User: The target is a glyoxalase from Cytophagia.

Target sequence: MQNTLETSPAEQIQNELLRPILKSQNGLILALFRHYLTKHKFNFARSSPEDQSVFIDHTLKKDQKFKNLMIGIIVGHFSAAQWQRYAPHEEELNRRIATMLIKRIDSQKAQLMG

Starting antibody Fv, numbered sequentially along each chain: VH: QVQLTESGPGLVAPSQSLSITCTVSGFSLTSFNVHWVRQPPGKGLEWLVVIQYDDDKDYNSALKSRLSISKDNSKSQVFLKMNSLQTDDTAMYYCARNNIMNYWGQGTTLTVSS VL: DIELTQSPATLSVTPGDSVSLSCRASQSVGSILHWYQQKSHESPRLLIKYGNGLESGIPSRFSGSGSGTDFTLSINSVETEDFGMYFCQQAASGEFTFGGGTKLEIK

Here is the predicted structure of the unmutated complex.
Amino acid sequence: MQNTLETSPAEQIQNELLRPILKSQNGLILALFRHYLTKHKFNFARSSPEDQSVFIDHTLKKDQKFKNLMIGIIVGHFSAAQWQRYAPHEEELNRRIATMLIKRIDSQKAQLMG
Amino acid sequence: QVQLTESGPGLVAPSQSLSITCTVSGFSLTSFNVHWVRQPPGKGLEWLVVIQYDDDKDYNSALKSRLSISKDNSKSQVFLKMNSLQTDDTAMYYCARNNIMNYWGQGTTLTVSS
Amino acid sequence: DIELTQSPATLSVTPGDSVSLSCRASQSVGSILHWYQQKSHESPRLLIKYGNGLESGIPSRFSGSGSGTDFTLSINSVETEDFGMYFCQQAASGEFTFGGGTKLEIK
């Protein structure tokens, strides 16, 4: 009774392509977000954990320039073939990238205190 | 349900001290910041002090010499003390949760008279 | 210390008008500026966080824009329940300064 579960093309691309790139770029992602905190005057040390999470979510949803920069870092690791898989699902995959970035940064808030 | 409730003496003579309490429910004081904000009759909002989730504090610099704040995490209470009251300390006193202040108490009136 | 100057002090409008309220900071607050509404005899209510983030449960006719020193709260098609005081607040420094407020009144 082996079930080969069907995942959507977007979910396959997320798991096979996007997650490994996000993992490999973790250091850069945190460095860029740390720089963003300074530029935008957000005082992480004086904010509660919930205020920190709200700001992370706000940033990746409402700052289109920063969101596009972060997406560009991920997409910049694609081969031409990987781009061809991605392009038909771009809008959905960009939403998934933003969600994964939020979760990744939020789970590492302790590293942003320094 | 998140709730903040202020309680205080109502009427106080000049030169005496104010002691007011913010009792909270629906959240832990070990995870959220609590602010005190006052509003004189017919006037704007004036921020007074914050006590952070980790017990660190920041004060309105103009009032710092007269203010103290503390909390009892196990009783879910935040305490504000203000010394050397004058008639212009007459105001509605509010407590509010977090730096984005998305929850406020209904306030308690202090009148400094005679 | 950062001062916030709100203008105009009073704004009289007819229901259905669209309006903009200004908040100017004496130095950059980045994006760390919030907007509150206060109706008569009520506690303040958060409308906009971080310059342009609409708070959950707030009508979409409210929006915020700006960064640095100049911020705007916009109300598209004012309704009678929007009457009241509007305050901006910065949280970028060690103090959490409020502006002096704008009174929105129905003409």

Expert: All structures and binding effects here are computed predictions, not experimental measurements.

User: Are light-chain S31Q, G53L, S93E and G94M together predicted to hurt binding?

Expert: Yes, severely. In the starting design, light-chain Ser31 in CDR-L1 hydrogen-bonds to target His40, including a backbone-to-backbone bond. Gly53 in CDR-L2 grazes target His58, while Ser93 and Gly94 in CDR-L3 graze target Arg46. The mutant has no reliable pose, so the cause is unclear. The starting design remains the incumbent.

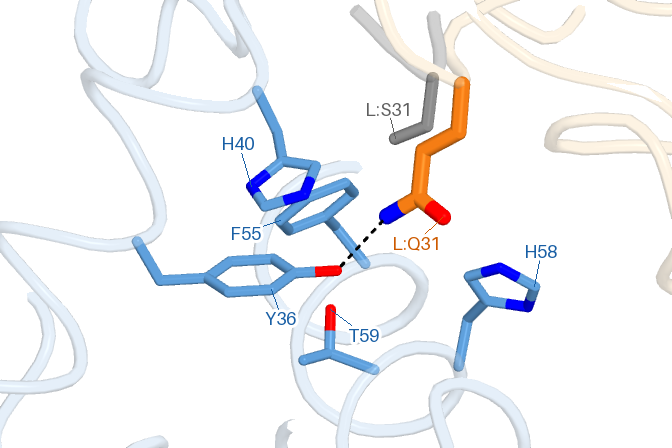
Light-chain S31Q near target His40 and Phe55, with the old side chain gray, the new one orange and target residues blue. The close-ups each come from a single predicted structure, whose polar contacts are dashed; only those that persist from model to model count as bonds in the text.

User: Do light-chain S31E and Y50L make a better or worse predicted binder?

Expert: Neither; it stays comparable, and the incumbent stands. Glu31 still hydrogen-bonds to target His40, but loses the backbone pairing and approaches the like-charged target Asp63. In CDR-L2, Leu50 keeps tyrosine's contacts with target Phe55 and His58 but not Phe42 or Val54. New contacts between heavy-chain Ile100 and target Asp51 may compensate.

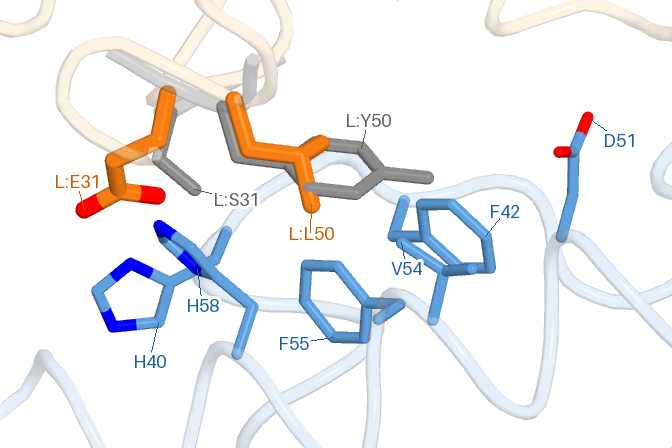
Light-chain Y50L and S31E with target His40, Phe42, Phe55 and His58.

User: Do heavy-chain S31D, Y53F and N98L, with light-chain Y50K, make the modelled antibody stick better?

Expert: No, predicted binding is far worse. In the incumbent, heavy-chain Ser31 (CDR-H1) skims target Ser48 and Pro49, Tyr53 (CDR-H2) rests against both, and Asn98 (CDR-H3) hydrogen-bonds to Ser48. Leucine cannot make that side-chain bond, and light-chain Lys50 would bring charge to a largely aromatic patch. Either could matter, but no dependable pose emerges to tell.

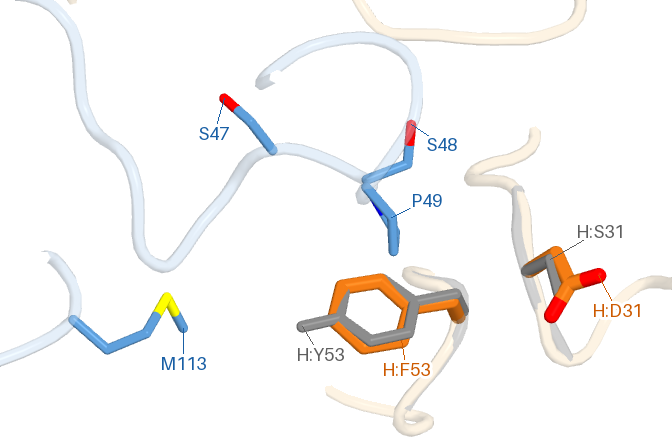
Heavy-chain Y53F and S31D overlaid on the incumbent's pose, near target Ser48 and Pro49.

User: Characterise the predicted outcome of light-chain S31H with N52D.

Expert: Impaired binding. His31 keeps both hydrogen bonds to target His40 and adds packing, while Asp52 in CDR-L2 keeps asparagine's hydrogen bond to target His58. These contacts do not explain the decline.

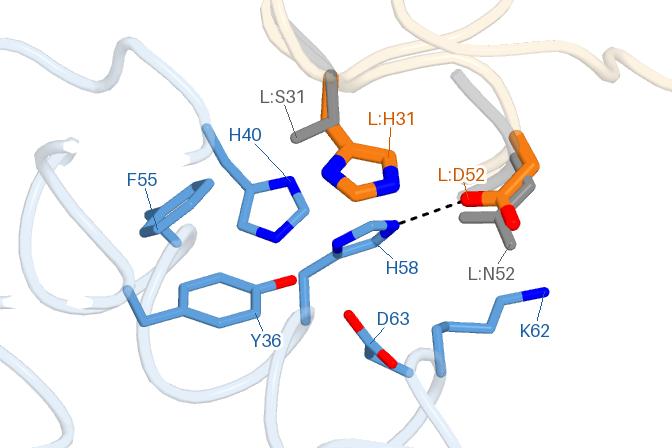
Light-chain S31H and N52D with target His40, His58, Lys62 and Asp63.

User: Is the heavy-chain set S31A, F32Y, N99S and I100G a predicted gain in affinity?

Expert: No, computed affinity falls. In CDR-H1, Ala31 remains peripheral and Tyr32 lies against target Glu50, as phenylalanine does. In CDR-H3, Ser99 loses asparagine's hydrogen bonds to target Arg46 and Asp51, and Gly100 gives up isoleucine's faint contact with Asp51 and Val54. The lost bonds are a plausible cause, though no mutation is isolated.

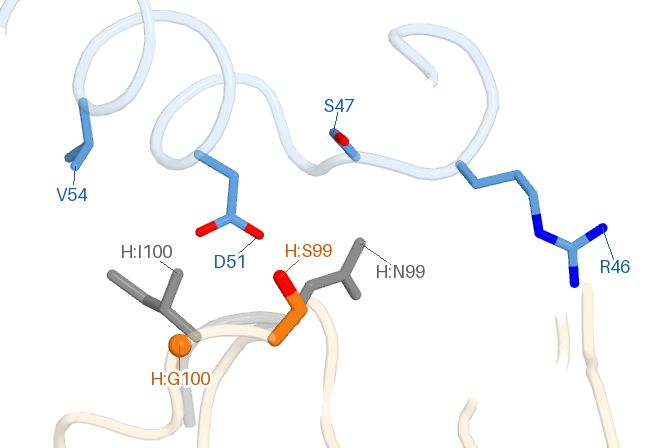
Heavy-chain N99S and I100G with target Arg46, Asp51 and Val54.

User: Are heavy-chain F32H and light-chain G94V expected to hurt binding?

Expert: No, they help, and this mutant becomes the incumbent. Heavy-chain His32 keeps phenylalanine's packing against target Glu50 and adds a hydrogen bond, as a polar ring can with a carboxylate. Heavy-chain Asn102 also gains a bond to Glu50. Light-chain Val94 makes no lasting target contact, so histidine is the likelier contributor, though the two change together.

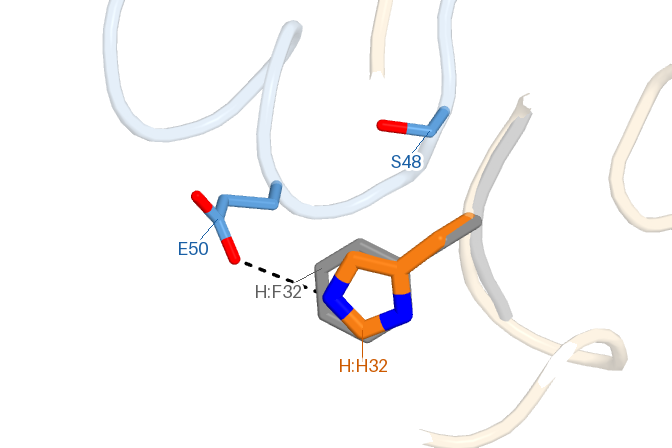
Heavy-chain F32H beside target Ser48 and Glu50.

User: Do light-chain G30F and S31D give a better or worse predicted binder?

Expert: A much worse one, with no trustworthy pose. In the incumbent, Gly30 in CDR-L1 brushes target His40 and Lys41, next to Ser31's bonds to His40. A bulky ring replacing glycine might distort this loop, but aspartate's part cannot be separated out.

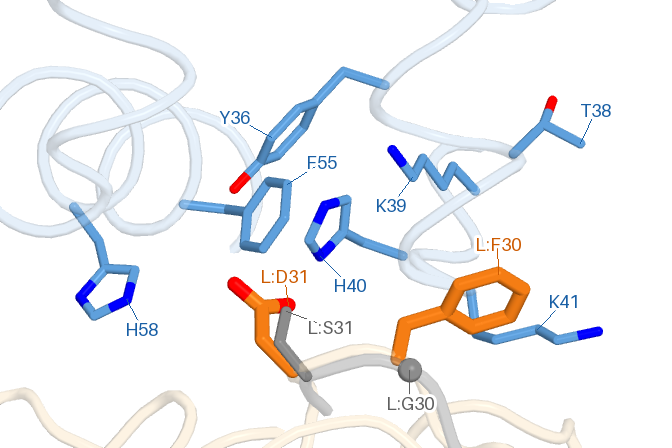
Light-chain G30F and S31D overlaid on the incumbent's pose, near target His40 and Lys41.

User: Do light-chain S31P and N52F make it stick better in the predictions?

Expert: No, far worse. Pro31 lacks both a hydroxyl and a backbone NH, and it touches target His40 without serine's hydrogen bonds. Phe52 lies against target His58 and Lys62 but loses asparagine's bond to His58. Light-chain Tyr50 also loses its backbone bond to His58, and Ile32 its contact with target Lys41. Packing seems a poor substitute for these bonds.

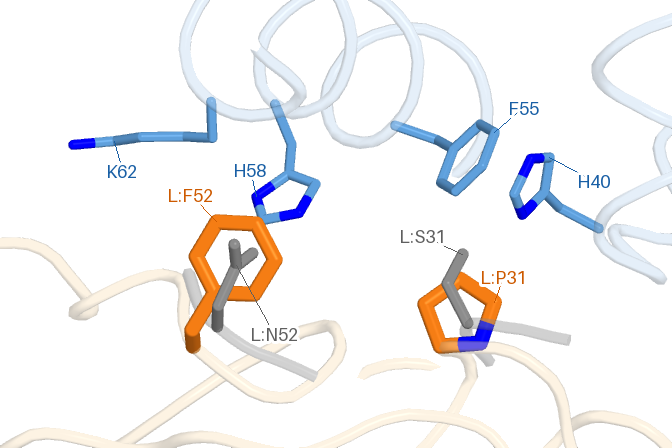
Light-chain N52F and S31P with target His40, His58 and Lys62.

User: Characterise the predicted effect of heavy-chain N98R.

Expert: Impaired binding. Arg98 forms a salt bridge with target Glu50, but asparagine's hydrogen bond to target Ser48 disappears, as does heavy-chain Arg97's bridge to Glu50. Heavy-chain Asn33 and Asn99 lose packing too. The long side chain apparently displaces an existing bridge while disturbing a site suited to a small polar residue.

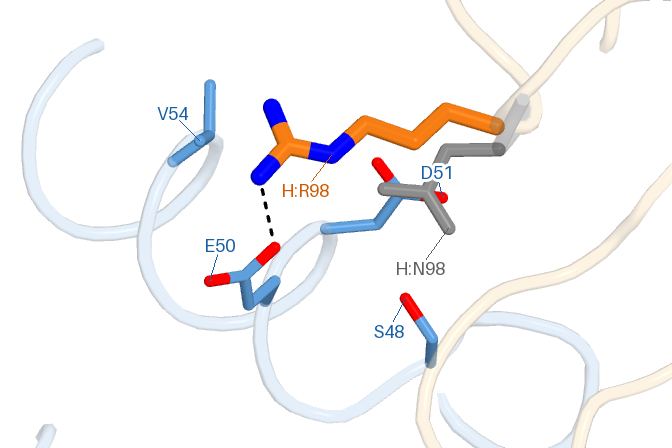
Heavy-chain N98R with target Ser48, Glu50 and Asp51.

User: Is heavy-chain I100R a predicted gain-of-affinity substitution?

Expert: Yes, computed affinity improves, making this the incumbent. Isoleucine only grazes target Asp51 and Val54, whereas Arg100 forms salt bridges with Glu50 and Asp51 and packs against Val54. Heavy-chain Asn98 gains a bond to Glu50 as Asn102 loses one. Arginine's reach and charge appear to suit this acidic spot, from a position with little contact to sacrifice.

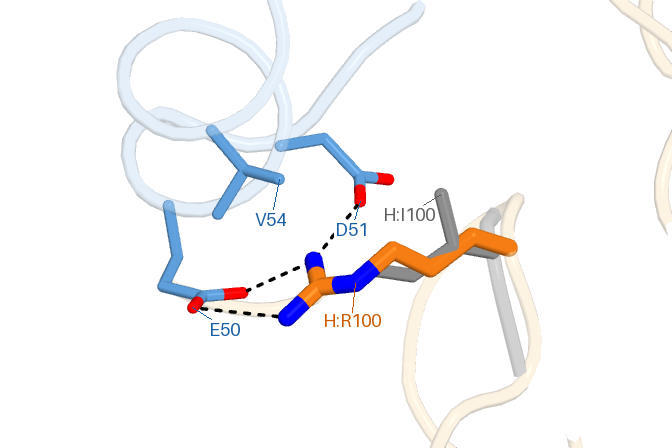
Heavy-chain I100R with target Glu50, Asp51 and Val54.

User: Are heavy-chain D56I and N99L, with light-chain G30V and Y50N, predicted to hurt binding?

Expert: Yes, severely. The mutations remove the CDR-H2 carboxylate of Asp56, which pairs with target Arg46, and the amide of Asn99, which bonds to Arg46's backbone. In the light chain, they enlarge Gly30 beside target His40 and remove the Tyr50 ring from target Phe42, Phe55 and His58. With no credible pose, the cost cannot be apportioned.

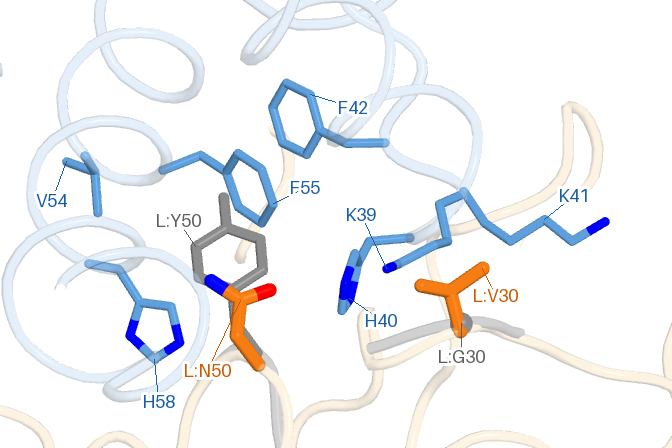
Light-chain Y50N and G30V overlaid on the incumbent's pose, near target His40, Phe42, Phe55 and His58.

User: Does heavy-chain R100N make a better or worse predicted binder?

Expert: A worse one. Short, neutral Asn100 scarcely reaches target Asp51 and Val54. Both salt bridges vanish, along with heavy-chain Asn98's bond to target Glu50. Polarity alone seems insufficient here, so Arg100 stays.

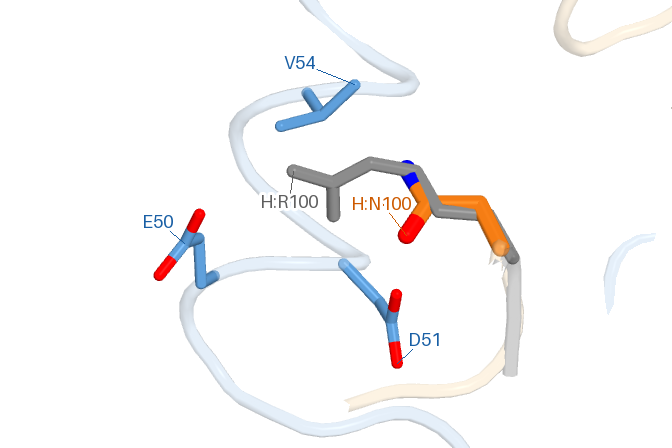
Heavy-chain R100N with target Glu50, Asp51 and Val54.

User: Does light-chain I32K make the modelled antibody stick better?

Expert: No, predicted binding is far worse. Ile32 in CDR-L1 nestles against target Lys41, Phe42 and Phe55, and lysine keeps only Phe42. Light-chain Ser31 loses its backbone pairing with target His40, and heavy-chain Gln52 and Asp56 lose bonds to target Arg46, despite a few new contacts nearby. A positive charge probably fits badly between two phenyl rings and another lysine.

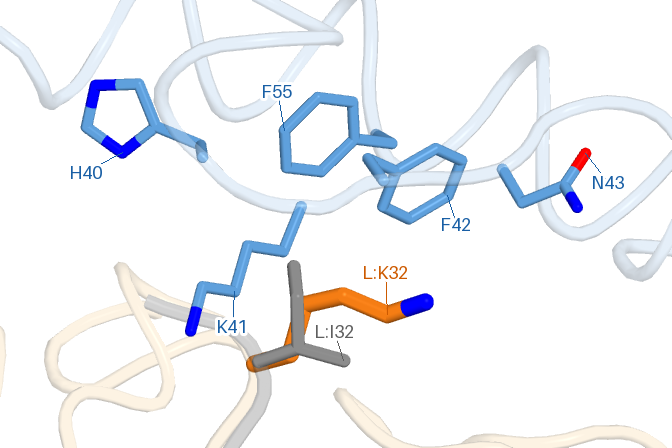
Light-chain I32K with target Lys41, Phe42 and Phe55.

User: Characterise the predicted outcome of heavy-chain R97N with light-chain V94T.

Expert: Essentially unchanged binding, so the incumbent stays. Heavy-chain Asn97, at the base of CDR-H3, gives up arginine's salt bridge with target Glu50, while light-chain Thr94 just brushes target Arg46. That bridge may be dispensable because the incumbent's Arg100 also engages Glu50.

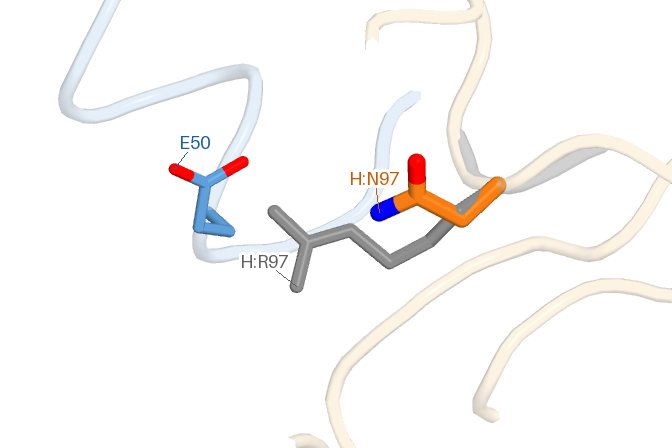
Heavy-chain R97N beside target Glu50.

User: Are heavy-chain S31R, Q52L and D56Q, with light-chain V94R, a predicted gain in affinity?

Expert: Yes, computed affinity improves, and this mutant becomes the incumbent. Heavy-chain Arg31 rests on target Pro49, which serine only skims. In CDR-H2, Leu52 keeps glutamine's packing on target Arg46 without its hydrogen bond, and Gln56 trades a salt bridge with Arg46 for a hydrogen bond and packing. Light-chain Arg94 now lies against Arg46 despite their like charges. Heavy-chain Tyr53 gains a bond to target Ala45's backbone and contact with Ser47. Closer packing around this target loop may outweigh the less favorable charges, but no single mutation can be credited.

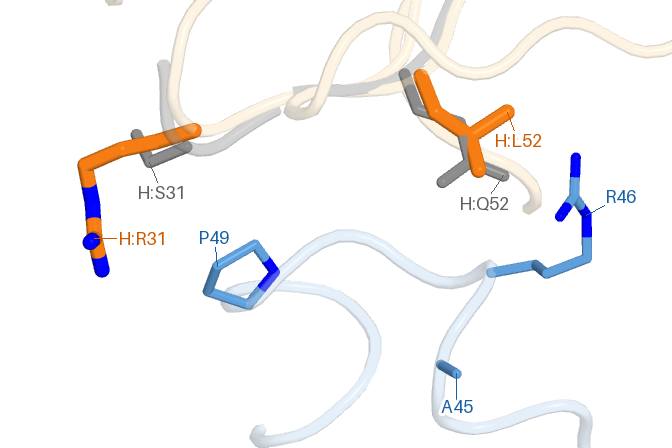
Heavy-chain S31R and Q52L with target Ala45, Arg46 and Pro49.

User: Which design is best overall?

Expert: The current incumbent, predicted to bind far better than the start, with a confidently modelled interface. It carries heavy-chain S31R, F32H, Q52L, D56Q and I100R, plus light-chain G94R by way of valine.

Final sequence: VH: QVQLTESGPGLVAPSQSLSITCTVSGFSLTRHNVHWVRQPPGKGLEWLVVILYDDQKDYNSALKSRLSISKDNSKSQVFLKMNSLQTDDTAMYYCARNNRMNYWGQGTTLTVSS VL: DIELTQSPATLSVTPGDSVSLSCRASQSVGSILHWYQQKSHESPRLLIKYGNGLESGIPSRFSGSGSGTDFTLSINSVETEDFGMYFCQQAASREFTFGGGTKLEIK

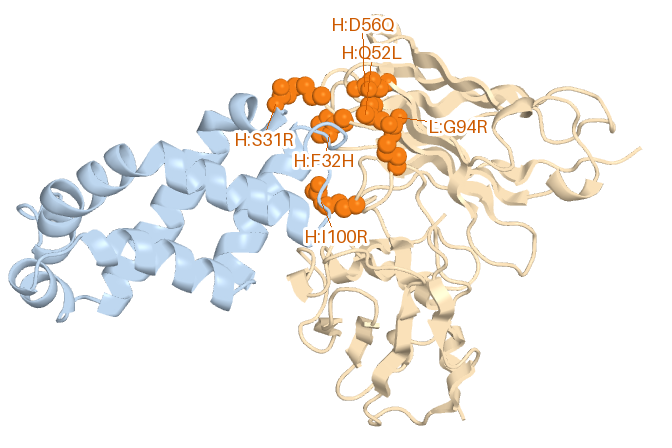
The final complex, with the target pale blue, the antibody pale orange and side chains that differ from the start as orange spheres.

User: What does this target want from a binder?

Expert: At the target's helical Glu50 and Asp51, the predictions favor a long, positive side chain at heavy-chain 100, supported by a polar ring such as His32. Placement matters: arginine at heavy-chain 98 hurts, and Arg97 appears expendable.

Along the target loop from Ala45 to Ser48, they favor small hydrogen-bonding residues, namely heavy-chain Asn33, Asn98 and Asn99, with Tyr53 lying alongside. Target Arg46 is best served by heavy-chain Asp58's salt bridge plus packing from heavy-chain Leu52 and Gln56 and light-chain Arg94, a combination supported only as a set.

At target Phe42 and Phe55, they favor hydrophobic light-chain residues: Ile32, and tyrosine or possibly leucine at 50. Light-chain Ser31 and Asn52 flank these with hydrogen bonds to target His40 and His58.

The predictions argue against lysine at light-chain 32, shortening and neutralising heavy-chain Arg100, and trading both flanking residues' hydrogen bonds for packing. Enlarging light-chain Gly30 also looks risky, though it is seen only alongside other mutations.